Target, the bacterial flagellar assembly factor FliW: MSITETKYFGKISFEPESELEFPRGLPGFDGRKRFLAVTFPASEPLVYLQSLEDPDLCFITMPLLAVDPRYRLTVGREDLNLLGLPPASQPRIGVDVMCLTVLSMREEGPTANLLAPIVVNLRNRRAVQAIAPEGEYSHQFELMPAEAPVCS

Starting minibinder, 66 residues in three helices: SAENAAAVEPLTDIAADNLGLSPRKKRRLRRGLKELAADYERAVKEGDEEVIRGNFTRILRIMRDV

Co-folded model of the target and the binder:
């Protein structure tokens, strides 16, 4: 049981199994490599990724397949190596890896970055942010289009 | 508590920081999420599956409409 300070959650305790290691870090964040996955029952399926190195850095994510159930994952060879996965075949979501999409809070509504999912190897908890092939997925997929039906 | 279960303060604070929300819009967001968290807590206690299943969609709508 470890304890860390965070801007948004205060002091939190966590188990090692909740930690994700990004061997190359997250692009744009000065090699931030260690993140904690934080969840709350009433906000499922949101997964907060809290930096263990920067208390002020936290991403809101959710499972990729919850946004697009037909998502086809493509992971480049270097990323497969960083994840500790075989280079010859693509990993299977829900079997070899889990995939998270980062949410952006825009004025027009929340969006999901389907272009650059976070891929986590389920066995070793290593993670990368992988880039999908050009033209296939949006980095600003609208989660709540203005005319979408309201579920209640 | 309902607020811990729904992560009302973290979600409010992160969204406010990311969007640069005015204090007025931040208070509106917090209030909406608190009301939703209270309804979710009631729904779990009473077994109201329709509210439970629809909770995430309501979170997204509150965030869209702030």
């Amino acid at each position: 049981m470890s304890i860390t300070e965070t801007k948004y959650f205060g002091k939190i305790s966590f188990e090692p199994e909740s930690e994700l290691e990004f061997p190359r870090g997250l692009p744009g964040f000065d090699g931030r490599k260690r993140f904690l996955a934080v969840t709350f029952p009433a906000s499922e399926p949101l997964v907060y990724l809290q930096s263990l190195e920067d208390p002020d850095l936290c991403f809101i994510t959710m499972p990729l397949l919850a946004v697009d159930p037909r998502y086809r994952l493509t992971v480049g060879r270097e990323d497969l190596n960083l994840l500790g996965l075989p280079p010859a075949s693509q990993p299977r979501i829900g079997v070899d890896v889990m995939c998270l999409t980062v949410l952006s809070m825009r004025e027009e509504g929340p969006t999901a970055n389907l272009l650059a999912p976070i891929v986590v190897n389920l066995r070793n908890r290593r993670a990368v942010q992988a880039i999908a092939p050009e033209g296939e997925y949006s980095h600003q997929f609208e989660l709540m289009p203005a005319e979408a039906p309201v579920c209640s | 508590s309902a607020e811990n279960a729904a992560a009302v303060e973290p979600l409010t604070d992160i969204a406010a920081d990311n969007l640069g929300l005015s204090p007025r819009k931040k208070r509106r967001l917090r209030r909406g999420l608190k009301e939703l968290a209270a309804d979710y807590e009631r729904a779990v206690k009473e077994g109201d599956e329709e509210v439970i299943r629809g909770n995430f969609t309501r979170i997204l709508r509150i965030m869209r409409d702030v």

The site on FliW combines strand residues, including Tyr48, Cys58, Ile60 and Met105, with loops around Tyr8, Phe40 and Met144. The binder meets it mainly through helices 1 and 3. All structures and outcomes here are computed predictions, with nothing measured. Each design is built from and compared with the best so far, the incumbent.

## Design 1: Ala15

With glycine in place of Ala15, the complex is predicted to be far less stable. This helix 1 alanine only grazes the target's Met105, yet the variant cannot be placed reliably. Glycine's flexibility may weaken the helix itself.

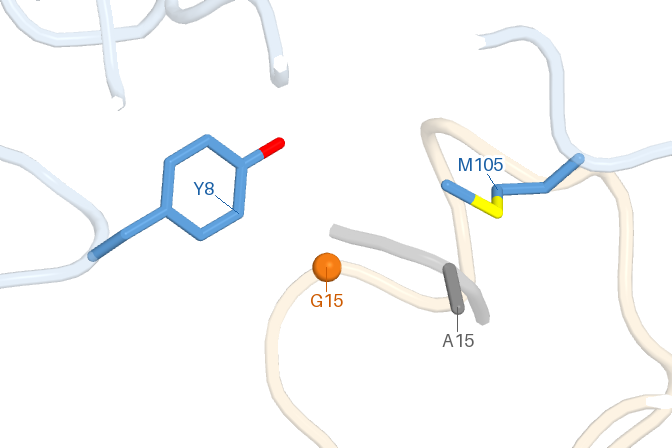
Glycine in place of Ala15, overlaid on the earlier pose near target Tyr8 and Met105, with the old side chain gray, the new orange and target residues blue. Only one of the repeated predictions is pictured each time, with dashes for its possible hydrogen bonds; a bond that most other predictions lack is treated as absent in the text.

## Design 2: Leu11 and Asn18

Tyrosines in place of Leu11 and Asn18 make for a far worse predicted binder. In helix 1, Leu11 rests against target Leu46 and Asn18 brushes target Met105. No convincing binding mode remains, perhaps because the rings need too much room, though either replacement could be responsible.

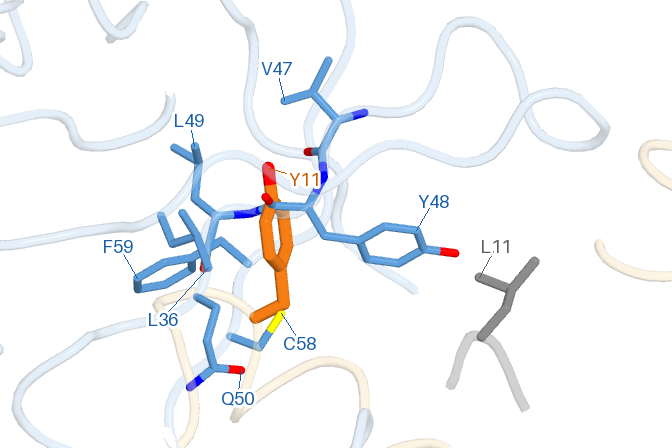
Tyrosine in place of Leu11, overlaid on the earlier pose near target Tyr48, Cys58 and Phe59.

## Design 3: Leu19 and Arg28

The model says phenylalanine in place of Leu19, with lysine in place of Arg28, greatly strengthens the interface. Leu19 in helix 1 meets target Met105 and Arg106, whereas the ring spreads across strand residues Ile60, Leu103, Ser104 and Met105. Binder Asn18 also gains a hydrogen bond to the backbone of target Cys58.

Position 28 in helix 2 makes no lasting contact either way, so position 19 is the likelier cause, although it is not isolated. Both replacements enter the new incumbent.

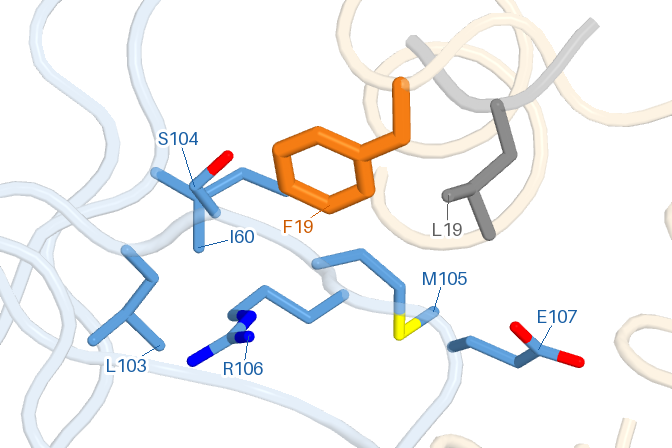
Phenylalanine in place of Leu19, with target Ile60, Leu103, Ser104 and Met105.

## Design 4: Ala7 and Tyr40

With valines in place of Ala7 and Tyr40, predicted affinity is lower. Val7 in helix 1 keeps alanine's contact with target Phe40 and adds Ala42. Val40 in helix 2, however, loses tyrosine's hold on target Pro41 and Ala42, which may outweigh that addition.

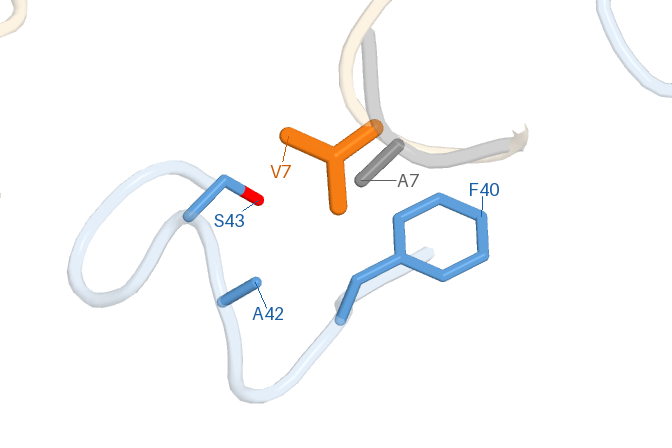
Valine in place of Ala7, with target Phe40, Ala42 and Ser43.

## Design 5: Tyr40

Computationally, the binder carrying alanine in place of Tyr40 binds less well than the incumbent. The methyl group scarcely reaches target Ala42, where the ring lay against the loop. Together with the valine variant, this suggests that helix 2 needs a long side chain here.

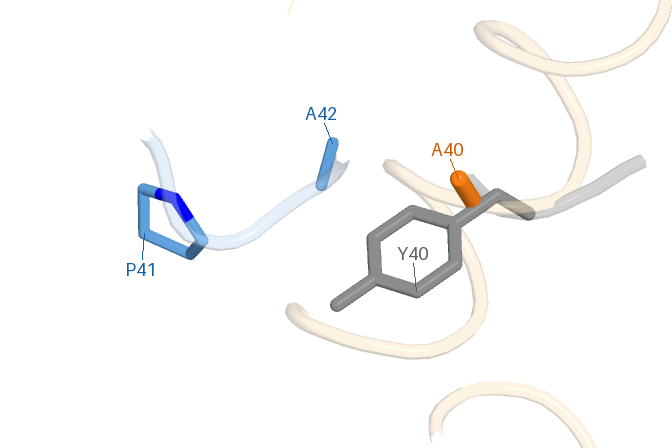
Alanine in place of Tyr40, with target Pro41 and Ala42.

## Design 6: Pro10

With methionine in place of Pro10, the modelled complex is about equally stable. Both residues lie against target Phe9 and Phe40 from helix 1, so the longer chain finds no new partner. Binder Tyr40 loses touch with target Pro41 at no evident cost. Proline stays.

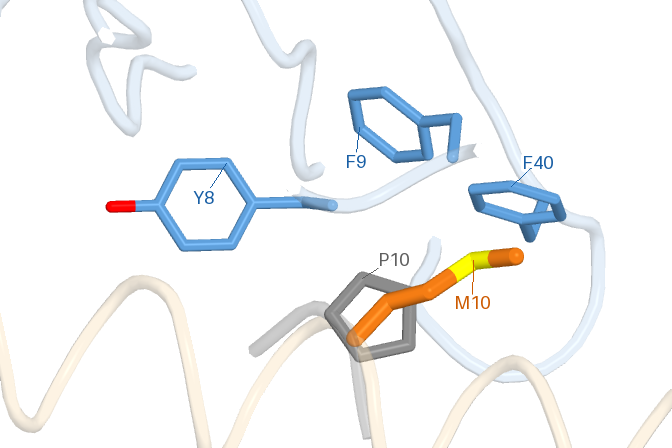
Methionine in place of Pro10, with target Tyr8, Phe9 and Phe40.

## Design 7: Arg64

Phenylalanine in place of Arg64 makes for a worse predicted binder. Near the end of helix 3, the ring keeps arginine's contacts with target Gly109 and Met144 and adds Glu108 and Pro110, so contacts alone do not explain the drop. A flexible, positive side chain may better suit a loop carrying glutamate.

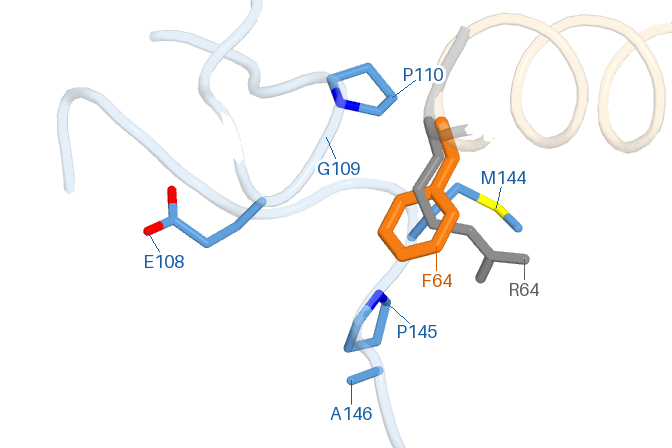
Phenylalanine in place of Arg64, with target Glu108, Gly109, Pro110 and Met144.

## Design 8: Ile14 and Arg64

According to the model, arginine in place of Ile14 and proline in place of Arg64 severely weaken the interface, leaving the binder's position uncertain. Ile14 in helix 1 nestles among target Tyr8, Phe9, Tyr48, Cys58 and Ile60. Arginine would bring charge into that hydrophobic patch, while proline could distort helix 3.

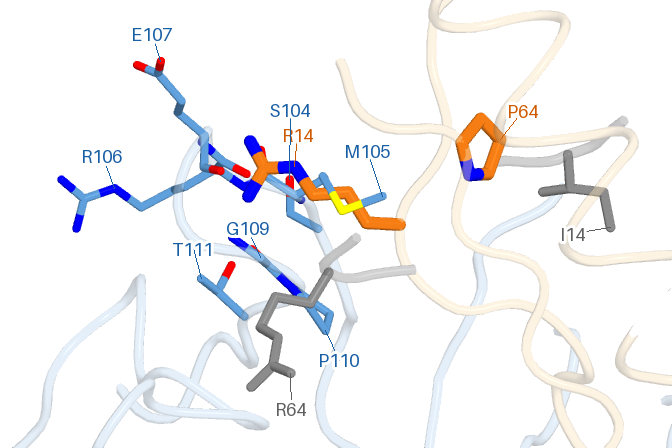
Arginine in place of Ile14 and proline in place of Arg64, overlaid on the earlier pose, with target Met105, Gly109 and Pro110.

## Design 9: Ile59

With leucine in place of Ile59, expected affinity is about the same. This helix 3 residue still meets target Ser43 and now reaches Leu46, but the similar side chains seem interchangeable. The incumbent keeps isoleucine.

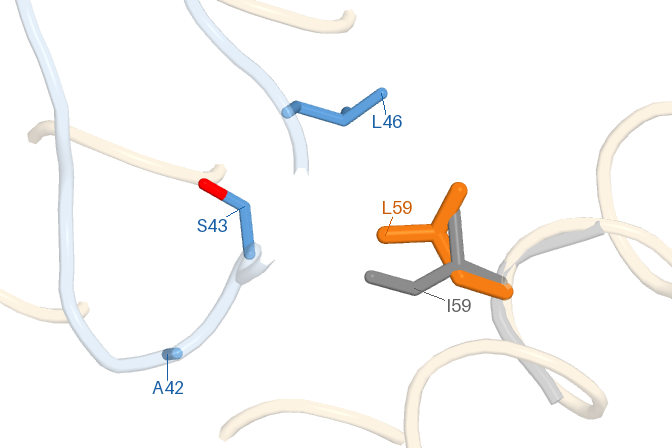
Leucine in place of Ile59, with target Ala42, Ser43 and Leu46.

## Design 10: Thr57

In silico, the binder with aspartate in place of Thr57 compares very unfavorably with the incumbent and has no dependable placement. Threonine in helix 3 leans on target Met144. A carboxylate beside that nonpolar side chain probably gives up water without gaining a partner.

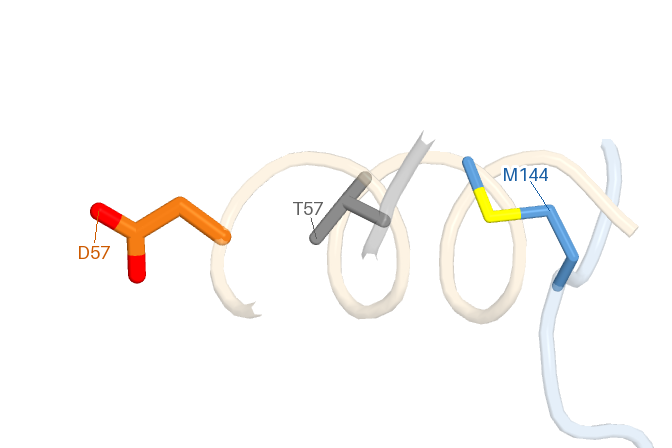
Aspartate in place of Thr57, overlaid on the earlier pose near target Met144.

## Design 11: Ile14 and Met63

With arginine in place of Ile14 and tyrosine in place of Met63, the computed complex is far less stable, and its geometry is unresolved. Met63 in helix 3 fits against target Met105 and Pro110, where a rigid ring might crowd. Arginine at 14 is again suspect, though it is never tested alone.

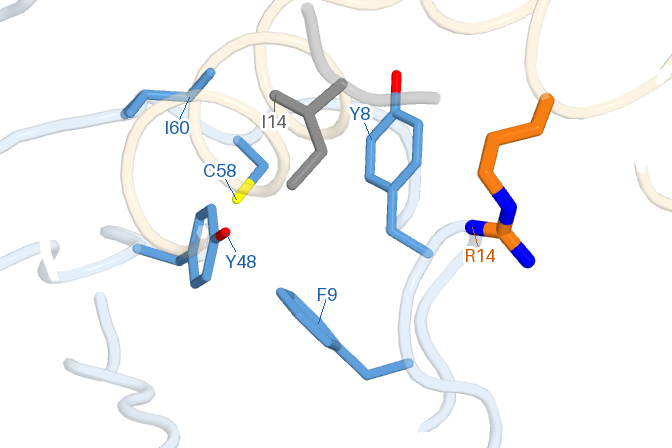
Arginine in place of Ile14, overlaid on the earlier pose among target Tyr8, Phe9, Tyr48, Cys58 and Ile60.

## Design 12: Asp13

Phenylalanine in place of Asp13 gives a much poorer predicted binder. Aspartate in helix 1 sits against target Tyr8, which might seem to invite an aromatic partner, yet the model cannot dock the variant with confidence. The contacts do not show whether added bulk or lost charge matters.

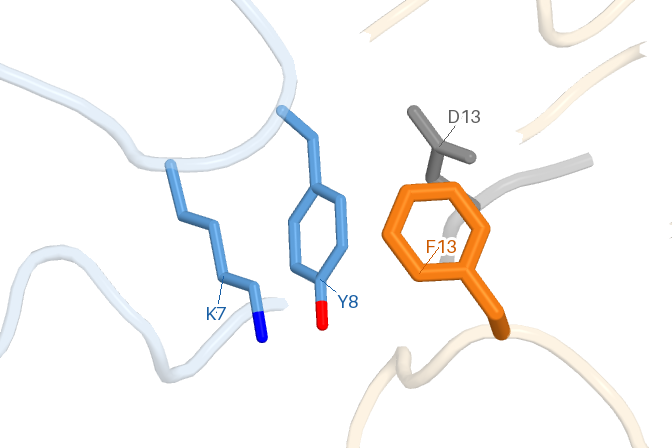
Phenylalanine in place of Asp13, with target Lys7 and Tyr8.

## Design 13: Asp13 and Leu60

The model finds that isoleucine in place of Asp13, with tyrosine in place of Leu60, sharply weakens the interface. No trustworthy arrangement emerges. Leu60 in helix 3 sits among target Pro110, Leu143 and Met144, where tyrosine may be too large, but making position 13 nonpolar could also account for the result.

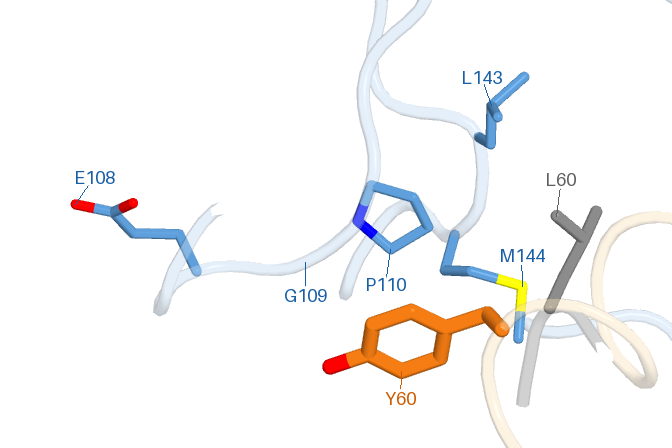
Tyrosine in place of Leu60, with target Pro110, Leu143 and Met144.

## Design 14: Ala7

With phenylalanine in place of Ala7, predicted affinity is higher. Alanine reaches only target Phe40, while the ring covers Phe40, Ala42 and Ser43. Binder Ala6 also comes against target Phe40, although binder Tyr40 lets go of target Pro41. Broader coverage of this loop plausibly explains the gain, and this design becomes the incumbent.

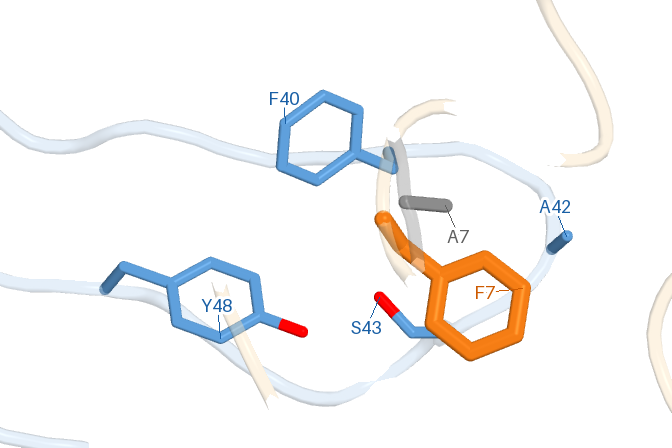
Phenylalanine in place of Ala7, with target Phe40, Ala42 and Ser43.

## Design 15: Phe19

Computationally, the binder carrying glutamine in place of Phe19 binds comparably to the incumbent. Glutamine gives up target Ile60 and Leu103, stays against Ser104 and Met105, and hydrogen bonds to the Met105 backbone. That bond may offset the lost packing, so a ring appears optional. Phenylalanine is retained.

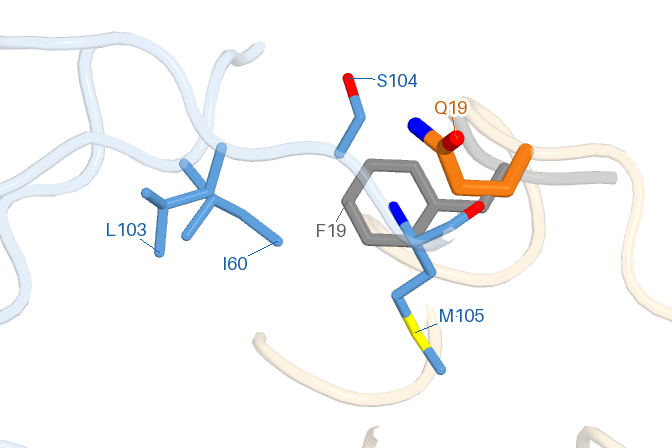
Glutamine in place of Phe19, with target Ile60, Leu103, Ser104 and Met105.

## Design 16: Asn55

With leucine in place of Asn55, the complex is predicted to be about as stable. Asparagine in helix 3 hydrogen bonds to the backbone of target Ala42, a residue leucine merely skims. Binder Tyr40 regains target Pro41, so the bond is either minor or compensated. Asparagine stays.

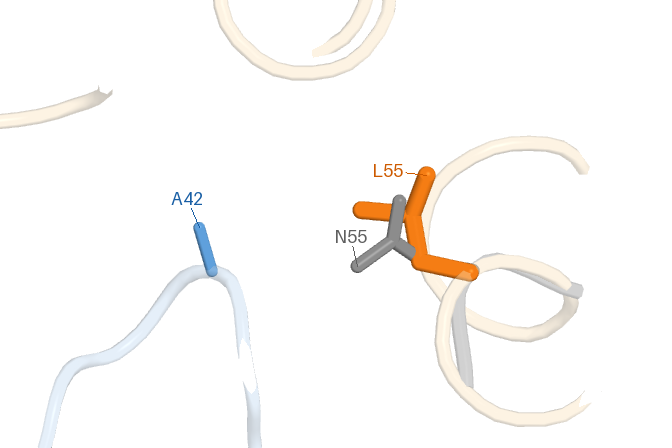
Leucine in place of Asn55, with target Ala42.

## Design 17: Phe7 and Thr57

Threonine in place of Phe7 and valine in place of Thr57 make for a far worse modelled binder. Thr7 hardly reaches target Phe40, and Val57 has no lasting target contact. The binder shifts, separating its Pro10 from target Phe40 and its Leu11 from target Tyr48. Losing the ring probably contributes, but the effects cannot be separated.

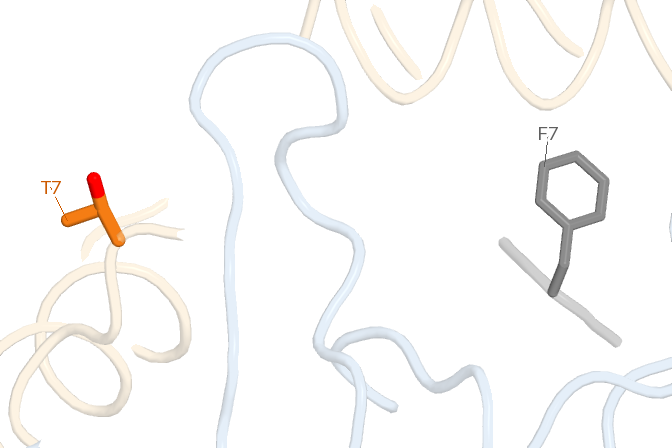
Threonine in place of Phe7, with the old binder overlaid on the new pose and no target residue close enough to draw.

## Design 18: Asp17 and Asn18

The model says valine in place of Asp17, with glutamine in place of Asn18, leaves the interface about as strong. In helix 1, valine forfeits a salt bridge to target Lys7 and a hydrogen bond to Tyr8. The longer glutamine bonds to the target backbone at Ile60 and Leu103 instead of Cys58. Gains and losses may cancel, and neither replacement is kept.

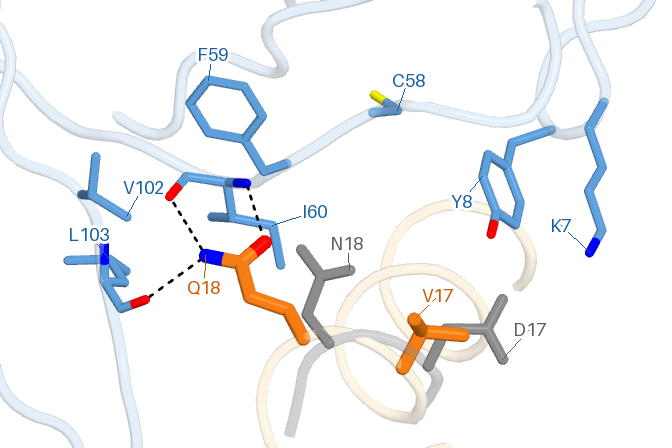
Valine in place of Asp17 and glutamine in place of Asn18, with target Lys7, Tyr8, Cys58, Ile60 and Leu103.

## Design 19: Leu60

With valine in place of Leu60, computed affinity is essentially unchanged. Valine retains target Leu143 but loses Pro110 and Met144, suggesting that this spot need not be completely filled. The incumbent stands.

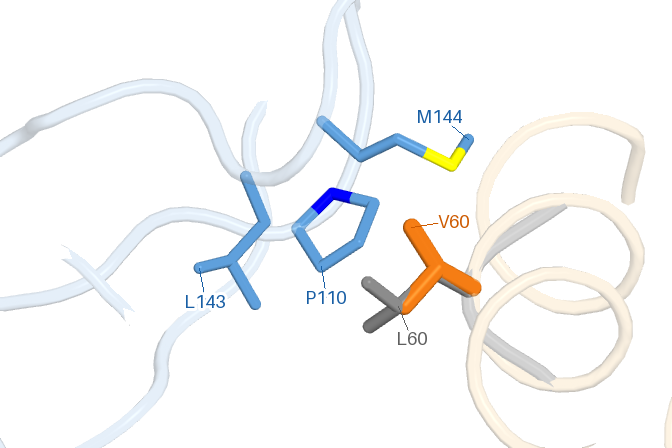
Valine in place of Leu60, with target Pro110, Leu143 and Met144.

## What FliW wants from a binder

The best overall is design 14: SAENAAFVEPLTDIAADNFGLSPRKKRKLRRGLKELAADYERAVKEGDEEVIRGNFTRILRIMRDV

It carries Phe7, Phe19 and Lys28, has a confidently modelled interface, and is predicted to bind far better than the start.

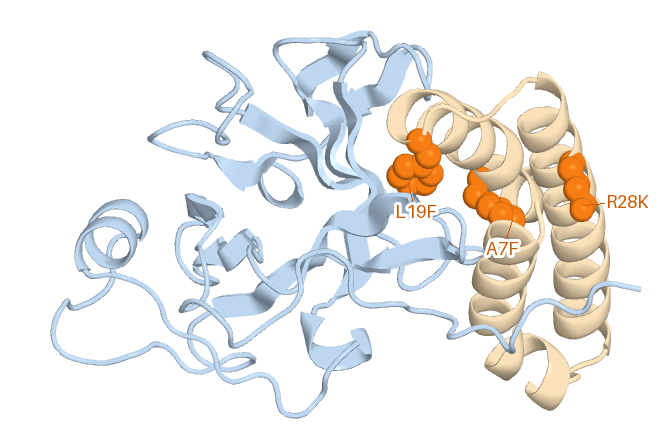
The final complex, with the target pale blue, the binder pale orange and side chains that differ from the start as orange spheres.

The predictions favor a hydrophobic binder face, with Leu11 and Ile14 against the target's strands and Phe56, Leu60 and Met63 contributing from helix 3. Large rings at binder positions 7 and 40 suit the loop around target Ala42. Position 19 can use either aromatic packing or an amide that bonds to the target's backbone. The binder's polar Asp13, Thr57 and Arg64 are best kept, while positions 10, 55, 59 and 60 tolerate the aliphatic replacements tried.

The predictions disfavor glycine at 15, phenylalanine at 13 or 64, aspartate at 57 and a short side chain at 40. On evidence from paired replacements only, they also argue against arginine at 14, proline at 64 and tyrosine at 11, 18, 60 or 63.